# Fitting a nanobody to a helical face of an HTH cro/C1-type protein

How do you cover a row of aromatic rings when there are charges all around them? That is the problem on this face of an HTH cro/C1-type domain-containing protein. Its helices present phenylalanine, tryptophan and tyrosine beside lysine and glutamate, so a binder has to bury nonpolar surface while leaving charged groups with either a partner or water.

Here is the target, which may be one domain of the protein: MSIKEAIDFLKQRGRFDSYAALARAAGMDRIRMQNIRAGVASPSVKEEFALAEACGMKPADAVALLEAAKDPESRSFWKKYSEVFRRPLNAPNRGRLLKA

And here is our starting nanobody: QVQLQESGGGLVQAGGSLRLSCVASGRISSILASVWFRQAPGKERKFVAAILDTETFYAESVKGRFTISRDNAKNTVHLQMNSLKPEDTAVYYCHSGFRGDPAFYWGKGTQVTVSS

Numbering runs sequentially along each chain, without an antibody scheme. The structures are generated by a model, and every effect on binding is a prediction made by scoring them.

At the start, the binder's CDR1 and CDR2 gather around target F77, while CDR3 meets target V45, W78 and Y81. The framework takes part too, with binder R45 forming a salt bridge to target E67. We compare each mutant with the current lead, initially this starting design.

## The target's F77–F85 stretch

We begin with L52Y in CDR2, which is far inferior by the score. The binder's leucine rests against target F77, K80 and Y81; with tyrosine, the model cannot place the nanobody reliably. A rigid ring and its hydroxyl may fit poorly where a smaller aliphatic group sits, but there are no dependable new contacts to confirm that.

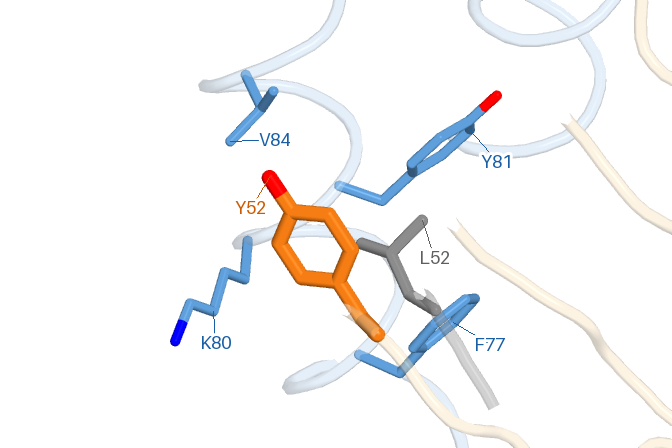
L52Y beside target F77, K80, Y81 and V84, with the old side chain gray, the new one orange and target residues blue, as in all close-ups. In every panel, a dashed line is a polar contact in that particular model; the text goes by what most predictions agree on, which may be fewer bonds.

Over in CDR3, P102L leaves the score essentially level. The proline only grazes target F85, whereas leucine packs against it, and binder W106 picks up target K46. The extra contact brings no clear predicted benefit, so we keep proline.

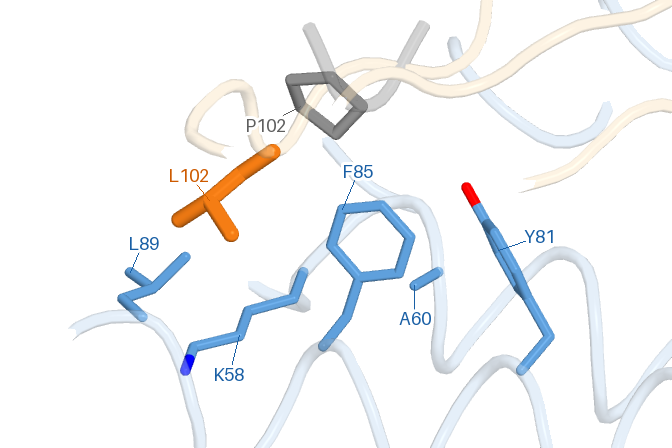
P102L with target K58, A60, Y81, F85 and L89.

Back in CDR2, F57K gives a mutant that the score finds greatly inferior. The binder's phenylalanine lies across target S76, F77 and K80, and the lysine version has no trustworthy docked structure. Plausibly, giving up a broad nonpolar face is costly, and a positive charge near target K80 could add to the cost.

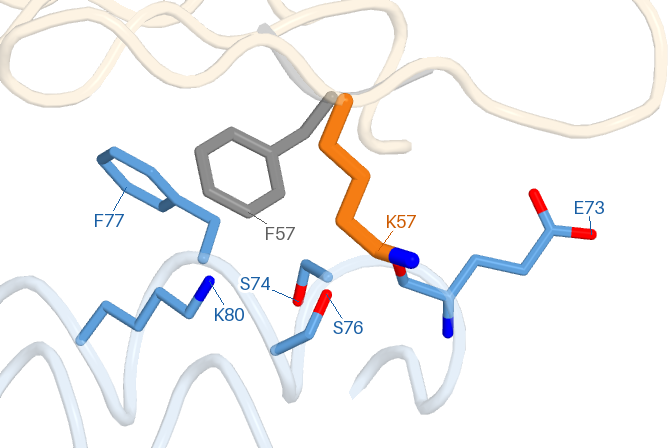
F57K, laid onto the earlier design's pose, with target E73, S74, S76, F77 and K80.

## CDR2 and its neighbouring loops

Now take L52W, F57Y, A59H and F104W together. By the score, this mutant is inferior by a wide margin. Binder L52 and F57 share target F77 and K80, A59 just brushes target E73, and F104 covers target W78 and Y81. Every replacement is larger, so crowding is possible, but the placement becomes uncertain and we cannot single out a cause.

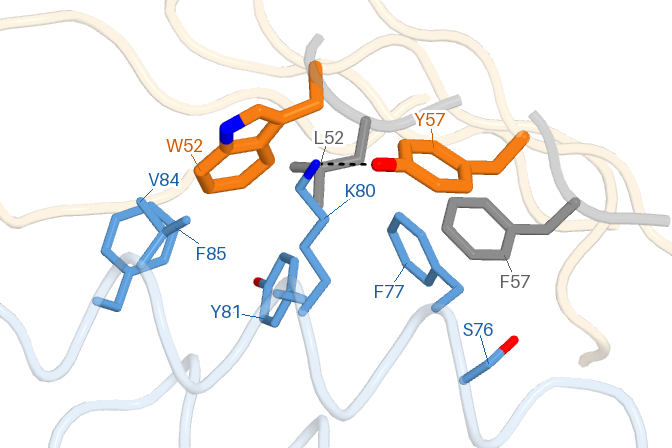
L52W and F57Y with target S76, F77, K80, Y81, V84 and F85.

The combination I51K, F57I, A59H and H95V also comes out far inferior. In the current lead, binder I51 and A59 lightly touch target F77 and E73 respectively, and H95 packs against target V45. The mutant adds a charge near the aromatic patch and removes the ring at binder position 57. Either might hurt, but no convincing complex emerges to tell us.

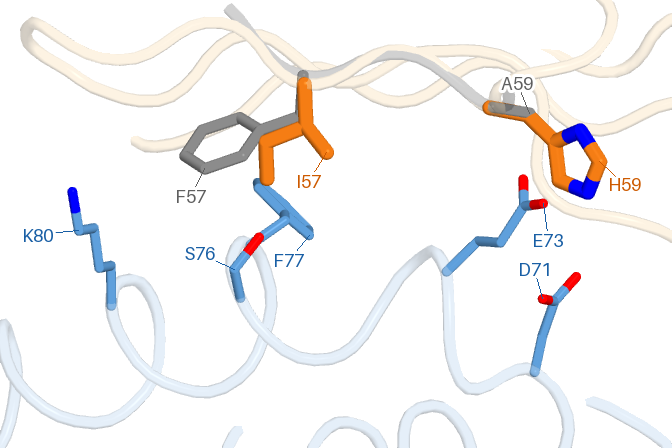
F57I and A59H, laid onto the earlier design's pose, with target D71, E73, S76, F77 and K80.

With L52I, E55I, A103F and F104Y, we get a much inferior score. Binder E55 normally forms a salt bridge with target K80, which isoleucine cannot do. The other mutations alter the side chains facing target Y81 and put a ring at binder position 103, which has no stable contact. The model settles on no arrangement, leaving the lost charge pair as just one suspect.

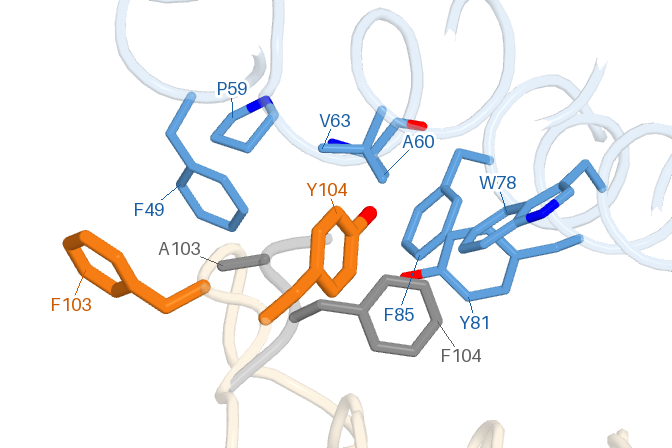
F104Y and A103F, laid onto the earlier design's pose, with target F49, P59, A60, V63, W78, Y81 and F85.

What about V35I, F57H, A103L and F104L? The score rates this set heavily inferior. Binder V35 and F104 both meet target W78, and F57 meets target F77. Histidine keeps a ring at position 57, though a smaller, more polar one. With four changes and no reliable docking, we cannot judge any of them individually.

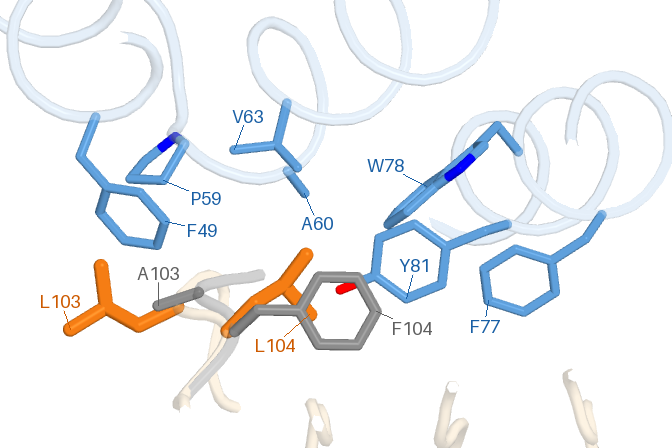
F104L and A103L, laid onto the earlier design's pose, with target F49, P59, A60, V63, F77, W78 and Y81.

A33R, a single mutation in CDR1, proves far inferior by the score. The alanine's methyl group tucks against target F77 and Y81, while the arginine mutant cannot be positioned with confidence. A likely reading is that this spot has little room for a long, charged side chain.

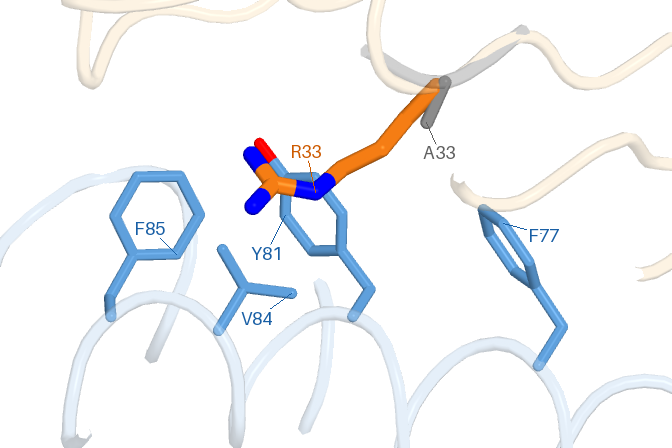
A33R, laid onto the earlier design's pose, with target F77, Y81, V84 and F85.

## The edge and the middle of the interface

R99E in CDR3 is superior by the score and becomes the current lead. The arginine has no consistent target contact, and the glutamate only skims target G95, so contacts do little to explain the gain. That glycine lies between target R94 and R96, and a negative charge may suit the neighbourhood better, although no salt bridge is seen.

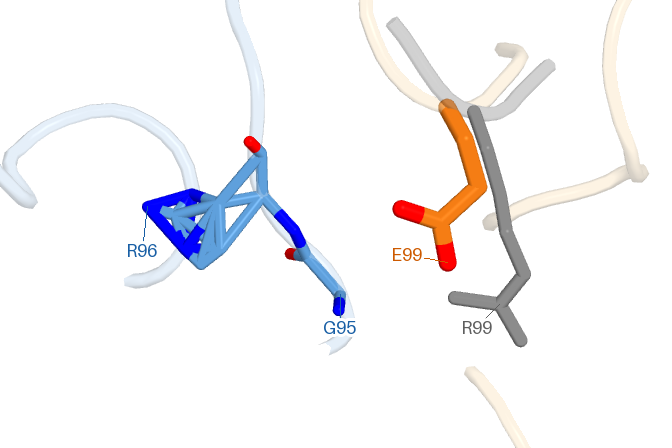
R99E with target G95 and R96.

On this background, L52Y, F57S, A59Y and E99T make a mutant whose score is drastically inferior. It changes both nonpolar CDR2 side chains over target F77, enlarges the residue beside target E73 and removes the new glutamate. Its position on the target is unresolved. L52Y is damaging alone in the starting design, so this says little about the other mutations.

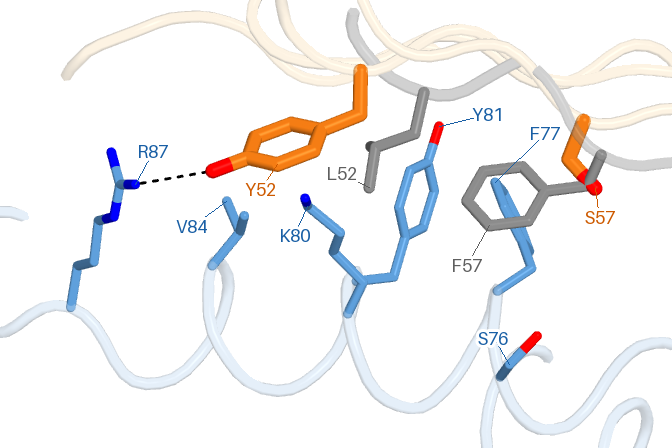
L52Y and F57S with target S76, F77, K80, Y81, V84 and R87.

Next come L32V, H95Y, G100Q and F104L. The score judges them superior, and all four join E99 in the current lead. Binder V32 keeps target F85 but gives up Y81 and V84. Binder Y95 meets target V45 as histidine does, and Q100 reaches target L89, where glycine has no lasting contact. Binder L104 retains the phenylalanine's partners in the preceding lead, target F49, W78 and Y81.

Elsewhere, binder R45 gains a backbone hydrogen bond to target K70, binder F47 packs against target D71, and binder L52 loses target Y81. The nanobody may be seating itself a little differently, but the credit belongs to the whole set. Notice that F104L has now appeared in both an inferior and a superior combination.

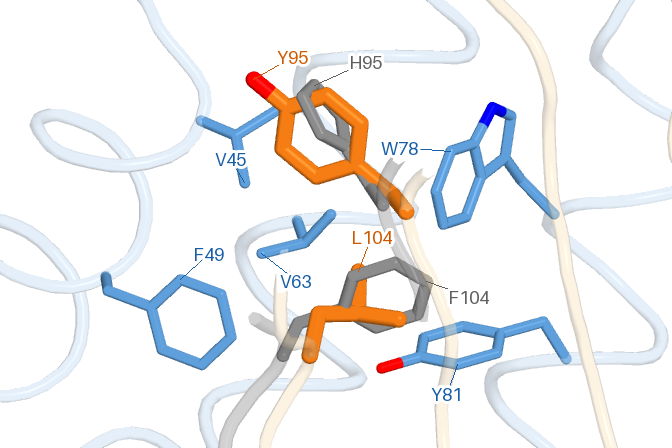
F104L and H95Y with target V45, F49, V63, W78 and Y81.

## Binder positions 57 and 104

F57V, made on this lead, is vastly inferior by the score. Phenylalanine still spans target S76, F77 and K80, whereas valine yields no credible bound structure. Since valine is nonpolar and uncharged, being hydrophobic is apparently not enough here. The reach and flat face of the phenyl ring probably matter.

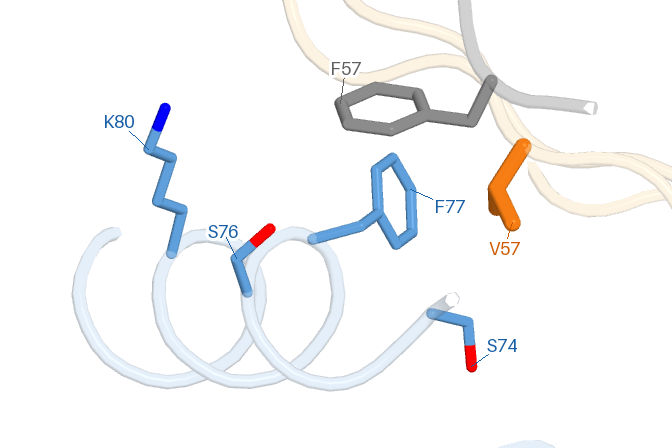
F57V with target S74, S76, F77 and K80.

For L104Q, the score is plainly inferior. Leucine packs among target F49, W78 and Y81, but glutamine makes only a glancing contact with F49. Binder Y95 picks up target F49 and W78, while binder F47 loses target D71 and binder F57 loses target S76. A polar amide seems a poor occupant for this aromatic cluster, even with a neighbour filling in.

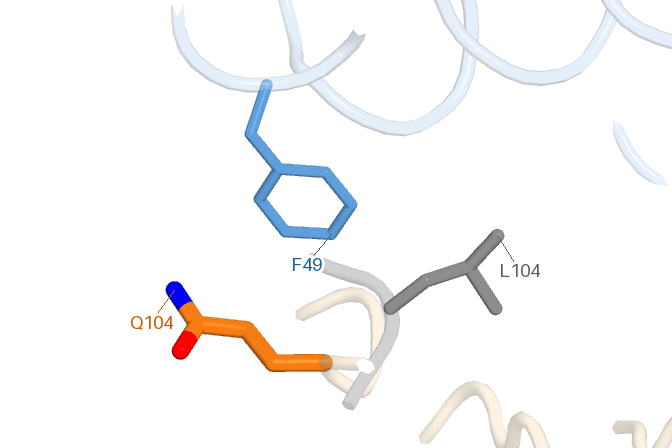
L104Q with target F49, the old binder laid onto the new pose.

## Around binder position 102

Combining S34G, F98I, Q100F and P102A produces a far inferior score. Binder position 34 loses its faint contact with target F77, and position 98 still only brushes target F85. Binder F100 now meets target R94 instead of L89, and A102 meets target K58 instead of the proline's light contacts with F49, P59, Y81 and F85. Binder F37 gains target W78 as binder V35 loses it, and binder F47 loses target D71. Added backbone freedom may let the loops drift, though no mutation is isolated.

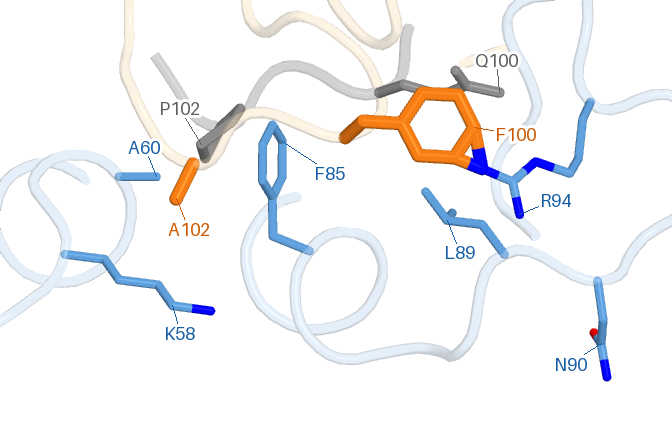
P102A and Q100F with target K58, A60, F85, L89, N90 and R94.

The mutant carrying S34F, L52W, F98I and P102F is, by the score, severely inferior. Yet binder F102 packs widely, against target F49, P59, A60, V63, Y81 and F85. Binder W52 trades target F77 for Y81, I98 skims target Y81 and F85, and F34 finds no regular partner. The whole nanobody shifts: binder V35 loses target W78, and binder R45 loses hydrogen bonds involving target P43 and K70. The bulky rings may be winning local contact at the expense of the overall fit.

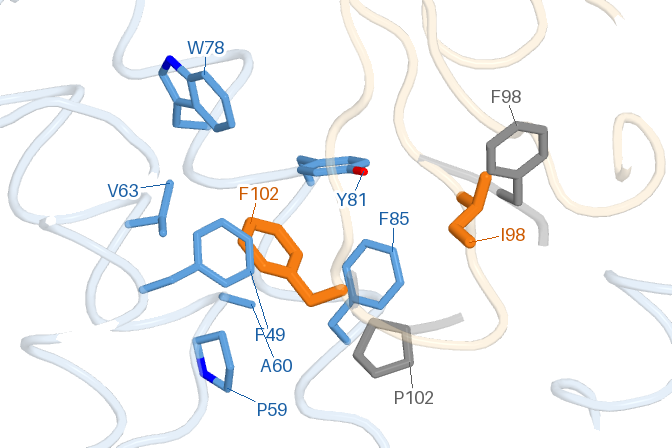
P102F and F98I with target F49, P59, A60, V63, W78, Y81 and F85.

P102I on its own is inferior by the score. Isoleucine packs against target P59 and F85, but the proline's light touches on F49 and Y81 disappear, as does binder F47's packing on target D71. Proline may help shape the loop. However, leucine is neutral in the starting design, so any penalty may depend on the replacement or its surroundings.

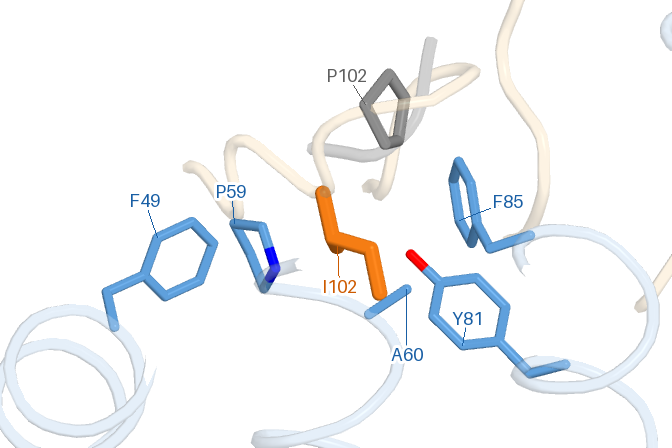
P102I with target F49, P59, A60, Y81 and F85.

## What this surface asks of a binder

The best design overall carries L32V, H95Y, R99E, G100Q and F104L. It is far superior to the start by the score, and its interface is predicted with confidence.

Its sequence is: QVQLQESGGGLVQAGGSLRLSCVASGRISSIVASVWFRQAPGKERKFVAAILDTETFYAESVKGRFTISRDNAKNTVHLQMNSLKPEDTAVYYCYSGFEQDPALYWGKGTQVTVSS

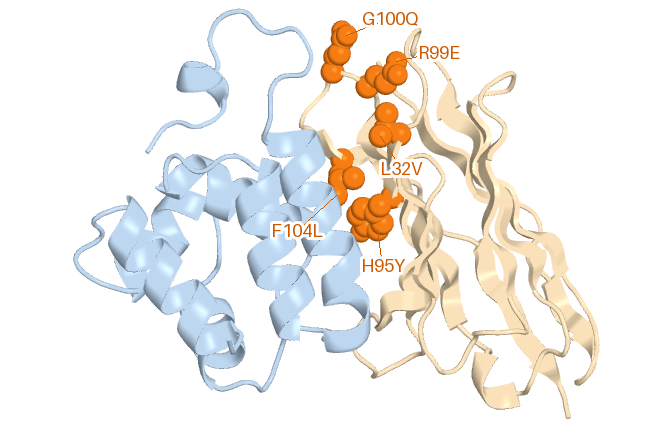
The whole final complex, with the target pale blue, the binder pale orange and side chains that differ from the start as orange spheres.

The predictions favor a close nonpolar fit around target F77: alanine at binder position 33, leucine at 52 and phenylalanine at 57, with binder V35 and A50 alongside. Against target F49, W78 and Y81, they favor a hydrophobic side chain such as leucine at binder position 104. Binder V32, Y95 and Q100, meeting target F85, V45 and L89 respectively, are supported only as a group with that leucine.

At the edge, glutamate is favored over arginine at binder position 99. The best model also pairs binder E55 with target K80 and binder R45 with target E48 and E67, though neither binder residue is tested alone.

The predictions argue against a long, charged residue at binder position 33, tyrosine at 52, loss of the phenyl ring at 57 and a polar amide at 104. They give no reason to replace proline at 102, where tighter local packing never improves the predicted binding.